# A nanobody against a bacterial antibiotic biosynthesis monooxygenase

The target is a bacterial protein of the antibiotic biosynthesis monooxygenase family, possibly a single domain of it. The site combines a helical face, neighbouring strands and a loop, and offers both charged and hydrophobic side chains.

Target sequence: MFIAVYEFDVKEGRESAFRAAWVEVTEAIYAQCGSLGSRLHSTNRPNIFVGYAQWPSRAQWEKDHVLLGEGYERARATMRDCLVSSKTIHELEVCDDYLQSEAAER

The binder is a 118-residue nanobody, starting from this sequence: QVKLEESGGGLVQAGGSLRLSCAASGRTFGIDSMGWFRQTPGKERELVAAIYLASGRTHYADSVKGRFTISRDNAKSTVYLQMNSLKPEDTAVYYCAAETHARFTDYWGPGTQVTVSS

Co-folded model of the target and the binder:
């Protein structure tokens, strides 16, 4: 399993707009690109958010995906406009996995 | 890898026009959108215009709507920014950017200076 970790530096006052746009963007990526889902995290640094994304493999993450949809396109443009910068800060391969799943039937 | 090369910047009088070009080379399949950002000293980069290469849909900052037009030539992997009715407030370094979908990987050109004199 491959993990991408992103750092987002969000313009002051744009945090709510960024988060709303990020949700629409990540939903489209999940629906169209074969990701395993993602989380967005606030941090102890103002305006810095961290994204955590799971993928079946690095190859699936690196694919030249084609995403369609007017809603996705507007959300992606809004997300970019909210940012000072974005970067991939870690590219990880899971070597040992001890995360405990929380499921309703557990 | 994608490389971006801008051209067409320069000095122009207020009310004038410029046309910026950005050529993408390298592995250009999988680019979701291309667009233009601008930056003045001491300020953050701001989106000016973007175009989605598959759909051709465009998005503009409110400050440039009706004055600027982004267009594409997919056969040449090139986007253009036609800037009309230029104002001194449009003075900035203009950066071309390209974006891939799922990787949040941005490619940036070196930037081109646009100066609008009063």
């Amino acid at each position: 399993m491959f993990i991408a970790v992103y750092e987002f530096d969000v313009k002051e006052g744009r945090e709510s707009a960024f988060r709303a746009a990020w949700v629409e963007v990540t939903e489209a990526i999940y629906a169209q690109c074969g990701s395993l889902g993602s989380r967005l995290h606030s941090t102890n640094r103002p305006n810095i958010f961290v994204g955590y994304a799971q993928w079946p493999s690095r190859a699936q993450w690196e694919k030249d995906h084609v995403l369609l949809g007017e809603g996705y396109e507007r959300a992606r443009a809004t997300m970019r406009d909210c940012l000072v910068s974005s970067k991939t800060i870690h590219e990880l391969e899971v070597c040992d996995d001890y995360l405990q799943s929380e499921a309703a039937e557990r | 890898q994608v490389k971006l090369e801008e051209s067409g910047g320069g000095l122009v009088q207020a009310g004038g026009s410029l046309r910026l070009s950005c050529a993408a080379s390298g592995r250009t399949f999988g680019i979701d959108s291309m667009g233009w950002f601008r930056q003045t000293p001491g300020k953050e980069r701001e989106l000016v215009a973007a175009i989605y290469l598959a759909s051709g849909r465009t998005h503009y900052a409110d400050s440039v709507k009706g004055r600027f037009t982004i267009s594409r030539d997919n056969a040449k992997s090139t986007v253009y920014l036609q800037m009309n009715s230029l104002k001194p407030e449009d003075t900035a370094v203009y950066y071309c950017a390209a974006e891939t979908h799922a990787r949040f990987t941005d490619y940036w050109g070196p930037g081109t200076q646009v100066t609008v004199s009063s």

Both chains are numbered sequentially, with no antibody numbering scheme. All structures and outcomes here come from a prediction model rather than from measurement, so real binding may differ. Each round edits the current lead, the best design so far, and is compared with it.

## The middle of CDR3

What does F104W do to the starting design? Predicted binding is reduced. The binder's Phe104, in CDR3, lies in a largely hydrophobic pocket formed by the target's Tyr6, Val25, Ile29, Arg76 and Met79. With tryptophan, the model cannot settle on a reliable complex. The double ring may be too bulky, though there are no trustworthy contacts to confirm that.

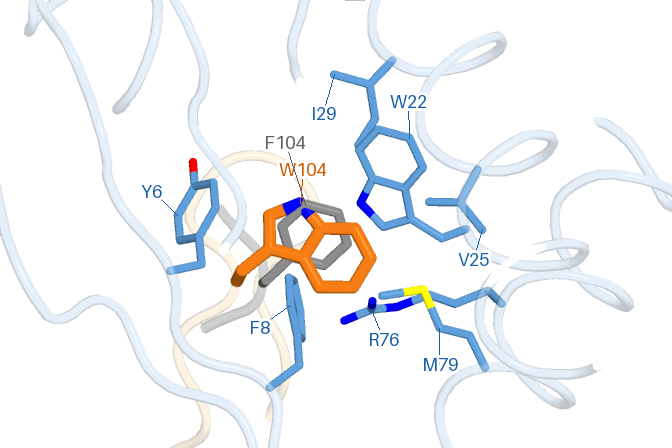
F104W among the target's Tyr6, Val25, Ile29 and Met79, with the old side chain gray, the new one orange and target residues blue. Dashes in these pictures mark polar contacts in a single prediction; the text goes by what most predictions agree on, which may be fewer bonds.

How about F104Y at the same position? Predicted binding is essentially unchanged. Tyrosine keeps most of the pocket contacts, trades the target's Ile29 for Phe8, and makes a backbone hydrogen bond to Ser86. The pocket seems to accept a six-membered aromatic ring with or without a hydroxyl. Phenylalanine stays.

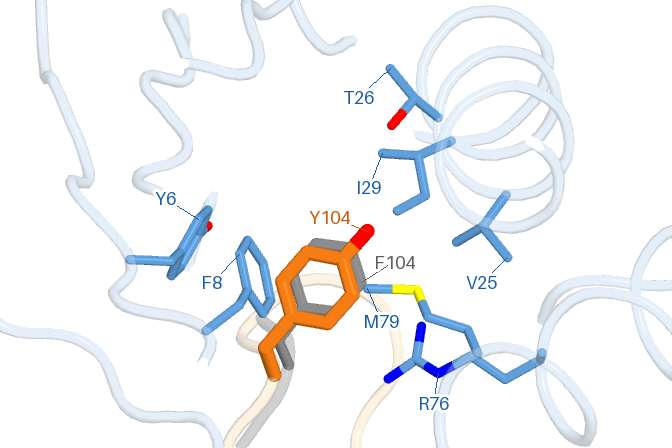
F104Y with the target's Tyr6, Phe8, Val25, Ile29 and Met79.

And H101R, a little earlier in the loop? The modelled interaction holds steady. Like the binder's histidine, arginine rests against the target's His65 and Leu67, hydrogen-bonds to the His65 backbone, and uses its own backbone to bond to Arg76. It also reaches Val66, but that earns it no place in the current lead.

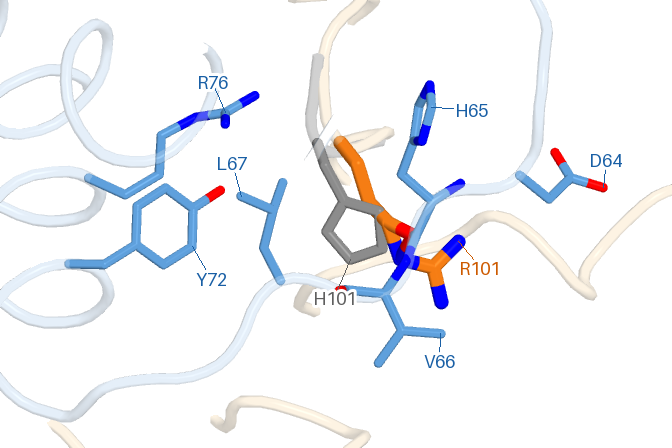
H101R beside the target's His65, Val66, Leu67 and Arg76.

## CDR1 and CDR2

What happens with F29N in CDR1? Predicted binding stays about level. The binder's Phe29 leans on the target's Asp64, whereas asparagine only grazes Asp64, His65 and Val66. Framework residue Glu44 also loses touch with the target's Lys11. A ring against an acidic loop residue apparently contributes little, and the edit is not kept.

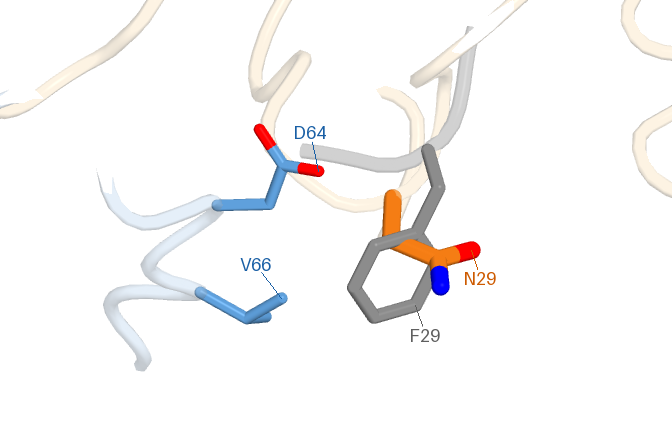
F29N near the target's Asp64 and Val66.

Does R57H in CDR2 make a difference? Predicted binding is much the same. The binder's Arg57 lies against the target's Glu70 and forms a salt bridge with Glu73; histidine instead packs against Glu73 and hydrogen-bonds to it. Elsewhere, the binder's Asp32 pairs with the target's Arg76, and the binder's His101 bonds to the target's Asp64. A full positive charge seems dispensable here, though Arg57 stays in the current lead.

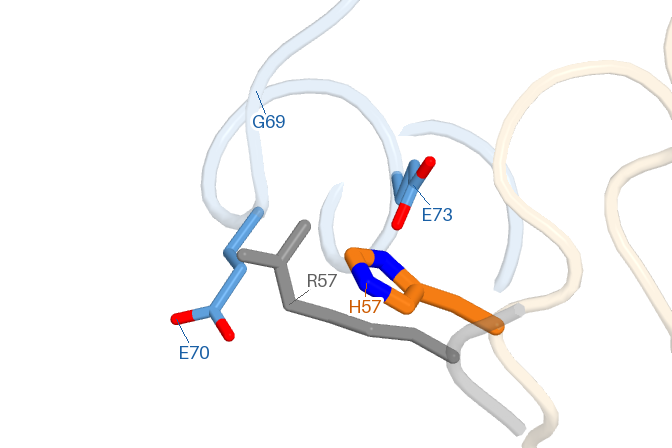
R57H facing the target's Glu70 and Glu73.

What of Y52D, also in CDR2? The modelled interaction gets weaker, and no dependable arrangement of the complex emerges. The binder's Tyr52 rests against the target's Glu73 and Arg76 and hydrogen-bonds to the backbone of Glu73 and Ala77. Aspartate removes the ring and would put a negative charge near Glu73, either of which could explain the loss.

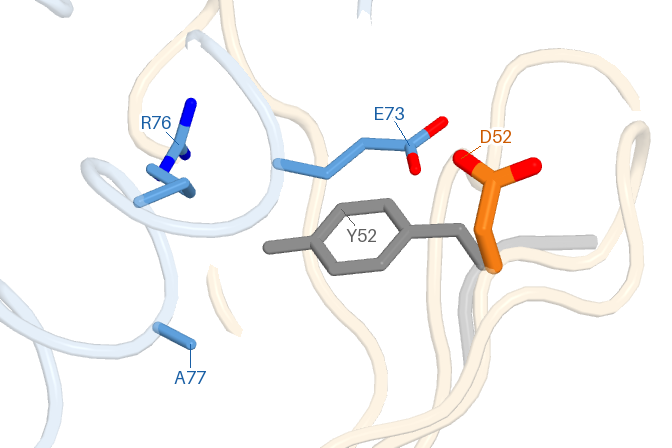
Y52D laid onto the earlier design's pose, with the target's Glu73, Arg76 and Ala77.

How do D32Y and S55T fare together? Predicted binding is about unchanged. The binder's Asp32 packs against and hydrogen-bonds to the target's Tyr72; tyrosine keeps the packing, extends it to Arg76, and bonds to the Glu73 backbone. Threonine gives up the hydrogen bond from the binder's Ser55 to that glutamate, and the binder's Tyr52 loses its bond to the target's Ala77. Gains and losses may cancel, and the starting design remains the current lead.

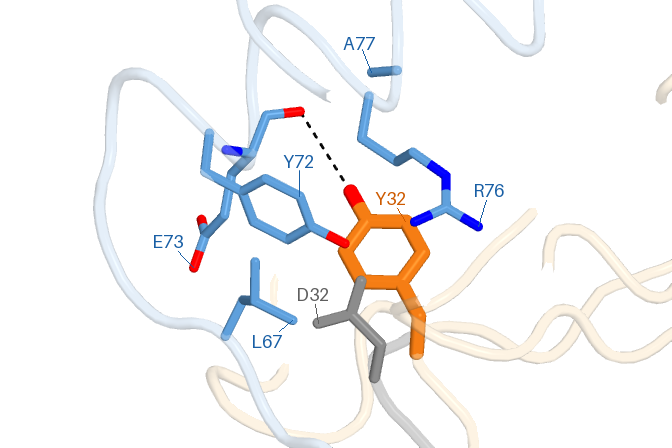
D32Y with the target's Tyr72, Glu73 and Arg76.

## CDR3 and its neighbouring loops

What follows from D106E, late in CDR3? Predicted binding is greatly improved. The binder's Asp106 only brushes the target's Arg80 and Ser86, but glutamate forms a salt bridge with Arg80. The charge is the same, so the likely difference is reach: an extra methylene carries the carboxylate to its partner. Framework residue Leu47 also comes to rest on the target's Ala77. This design becomes the current lead.

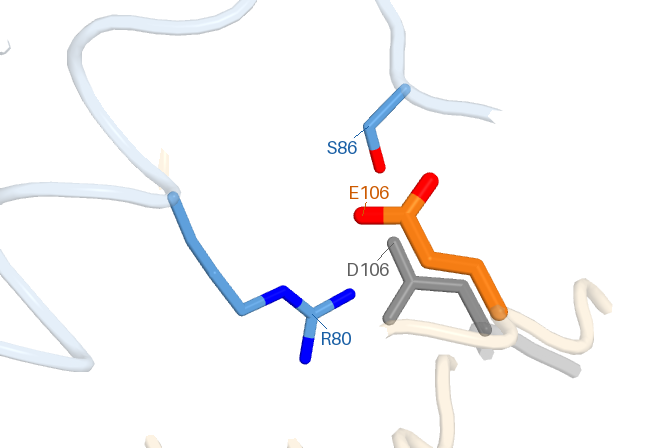
D106E next to the target's Arg80 and Ser86.

What happens when Y52F and R103P are added? The modelled interaction gets weaker. Phenylalanine keeps the packing against the target's Glu73 and Arg76 without tyrosine's hydrogen bonds. In the current lead, the binder's Arg103 touches the target's Trp61 and Glu62 and forms a salt bridge with Asp64; of these, proline keeps only Trp61, while adding a backbone bond to Thr88. This round alone cannot say which edit is responsible, and the pair is set aside.

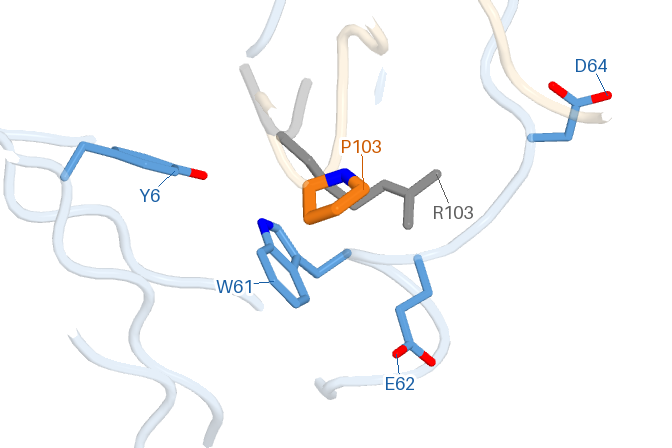
R103P with the target's Trp61, Glu62 and Asp64.

And G30A combined with F104Y? Predicted binding hardly moves. Alanine, like the binder's Gly30, only skims the target's Asp64, and tyrosine again trades the target's Ile29 for Phe8 and bonds to Ser86. The binder's Arg103 exchanges its salt bridge to the target's Asp64 for a bond to the Trp61 backbone. Neither edit is carried forward.

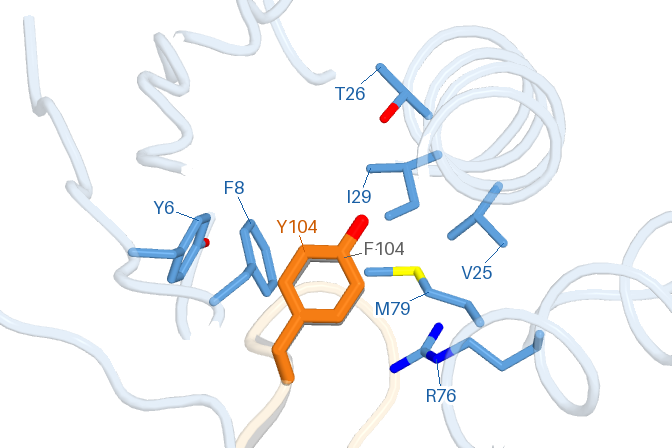
F104Y in the pocket of the target's Tyr6, Phe8, Val25 and Met79.

What does F29S bring? The modelled interaction is about as strong as before. The binder's Phe29 is scarcely in contact with the target's Asp64 in the current lead, whereas serine hydrogen-bonds to it. A hydroxyl suits a carboxylate, but a bond at the rim probably gains little over bonding to water. The edit is left behind.

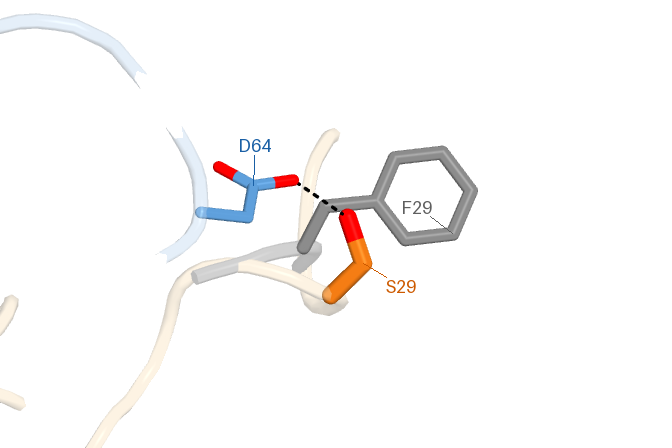
F29S beside the target's Asp64.

How does Y52F do alone? The modelled interaction gets much stronger, making this the current lead. The binder's ring still packs against the target's Glu73 and Arg76, while the hydrogen bonds to the Glu73 and Ala77 backbone disappear. The contacts do not explain so large a gain; perhaps the hydroxyl costs more to bury than it repays. Together with Y52D, this suggests that the ring is what matters. It also points to R103P as the liability in the earlier pair.

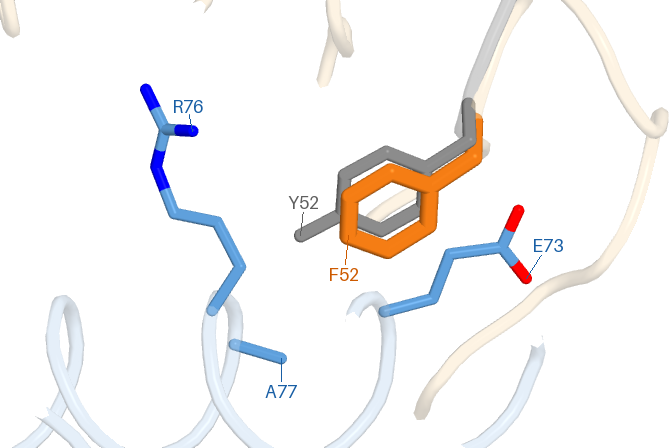
Y52F against the target's Glu73, Arg76 and Ala77.

What about F29L with F104L? Predicted binding is sharply reduced. The binder's Leu29 touches the target's Asp64 as phenylalanine does. Leu104, however, reaches only the target's Tyr6 and Ile29, losing Val25, Arg76 and Met79. Framework contacts with the target's Lys11, Ala77 and Asp81 are lost as well. Since binder position 29 tolerates asparagine and serine, an underfilled pocket is the likelier cause, though F104L is not tested alone. Neither edit is kept.

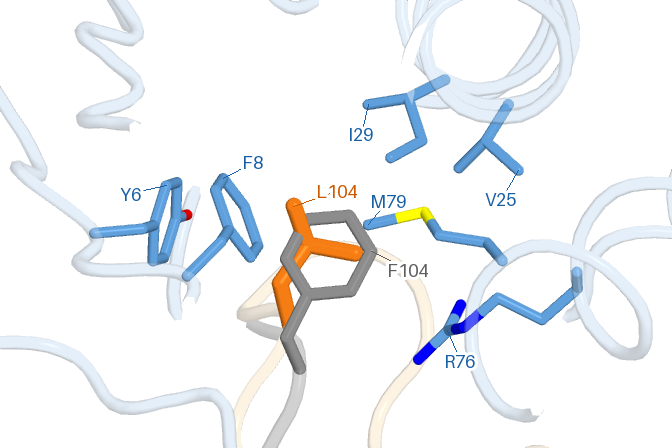
F104L among the target's Tyr6, Val25, Ile29, Arg76 and Met79.

## The target's helical face and adjoining loop

What comes of R57N with E99D? Predicted binding is improved, and both edits enter the current lead. Asparagine replaces arginine's salt bridge to the target's Glu73 with a hydrogen bond and lets go of Glu70. In CDR3, aspartate keeps glutamate's salt bridges to the target's Arg76 and Arg80, but no longer packs against Arg76. The binder's Arg103 loses its salt bridge, while new backbone bonds link binder residues Gly30, Ala102 and Arg103 to the target's Asp64, Trp61 and Thr88, respectively. Shorter side chains may let the loops sit closer, but neither edit can be credited separately.

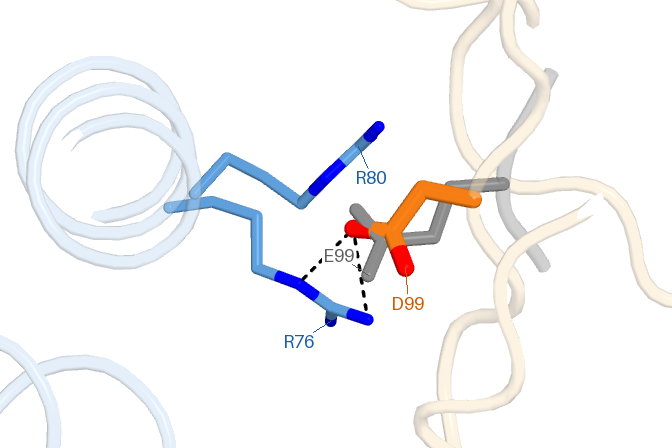
E99D with the target's Arg76 and Arg80.

What is the effect of A102P in CDR3? The modelled interaction gets weaker. The binder's Ala102 touches the target's Trp55 and bonds through its backbone to Tyr6 and Trp61. Proline adds packing against the target's Ile29 and His65 but loses the Trp61 bond, and the binder's His101 pulls away from that histidine. Proline has no amide hydrogen and restricts the backbone, which may distort the loop. Alanine stays.

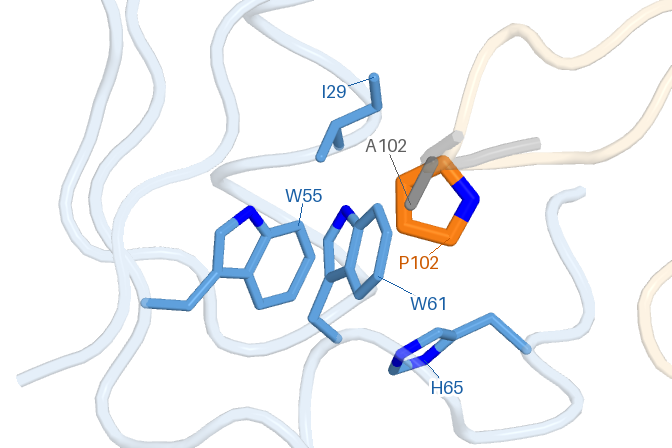
A102P among the target's Ile29, Trp55, Trp61 and His65.

And S33T in CDR1? Predicted binding is reduced, so serine stays. The binder's Ser33 only grazes the target's Arg80, and threonine has no lasting contact with the target. The losses lie elsewhere: binder residues Phe29, Asp32 and Ala102 give up their packing on the target's Asp64, packing on Tyr72 and bond to Trp61, respectively. The branched side chain may nudge the surrounding loops.

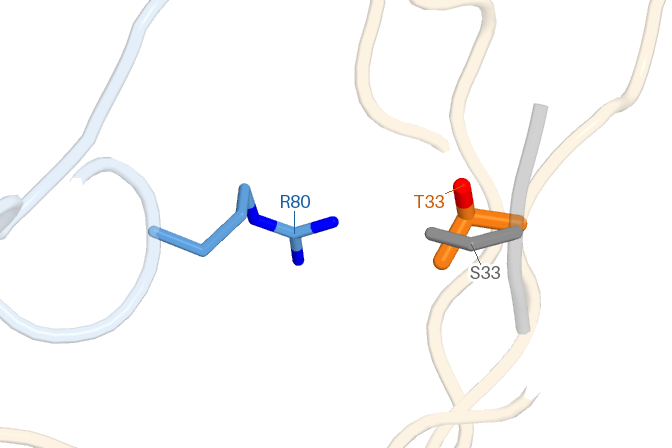
S33T near the target's Arg80.

How does D32S, one position over, turn out? The modelled interaction weakens. The binder's Asp32 packs against and hydrogen-bonds to the target's Tyr72, while serine has no stable partner. The binder's His101 takes up contact with that tyrosine, apparently without making up the loss. Since D32Y keeps this packing and is tolerated alongside S55T, reach may matter more than charge. Asp32 is retained.

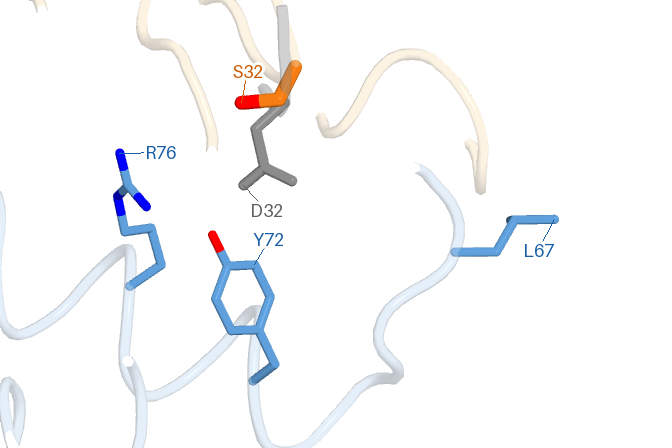
D32S with the target's Leu67, Tyr72 and Arg76.

What do S33T and A102P do in combination? Predicted binding is again reduced. Threonine now hydrogen-bonds to the target's Arg76, as does the binder's His101, and the binder's Asp32 forms a salt bridge with it. But proline again forfeits the bond to the target's Trp61, and binder residues Thr100 and His101 lose their bonds to the target's Arg76 and His65, respectively. The new contacts seem not to compensate, and the current lead stands.

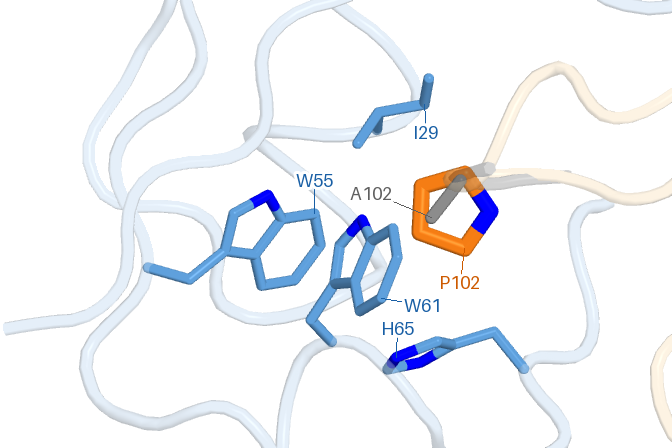
A102P, made together with S33T, with the target's Ile29, Trp55, Trp61 and His65.

## The whole interface

The best design carries Y52F, R57N, E99D and D106E. Its predicted binding is greatly improved over the start, and its interface is modelled with confidence.

Final sequence: QVKLEESGGGLVQAGGSLRLSCAASGRTFGIDSMGWFRQTPGKERELVAAIFLASGNTHYADSVKGRFTISRDNAKSTVYLQMNSLKPEDTAVYYCAADTHARFTEYWGPGTQVTVSS

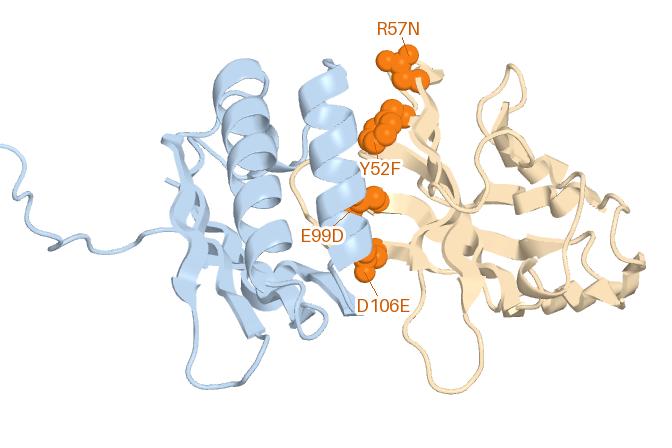
The final complex, with the target pale blue, the binder pale orange and side chains that differ from the start as orange spheres.

What, then, does this target want? The predictions favor a six-membered aromatic ring at binder position 104, filling the pocket around the target's Tyr6, Val25 and Met79. They favor acidic side chains facing the target's Arg76 and Arg80: aspartate at binder position 99, adopted together with Asn57, and the longer glutamate at 106. Position 52 does best with phenylalanine against the target's Glu73 and Arg76.

Around that core, the predictions favor a side chain at binder position 32 that reaches the target's Tyr72, serine at 33, and alanine at 102, whose backbone bonds to the target's Tyr6 and Trp61. Binder positions 29 and 57 are more forgiving. The choices to avoid are tryptophan and probably leucine at 104, aspartate at 52, serine at 32, threonine at 33, and proline at 102 and probably 103.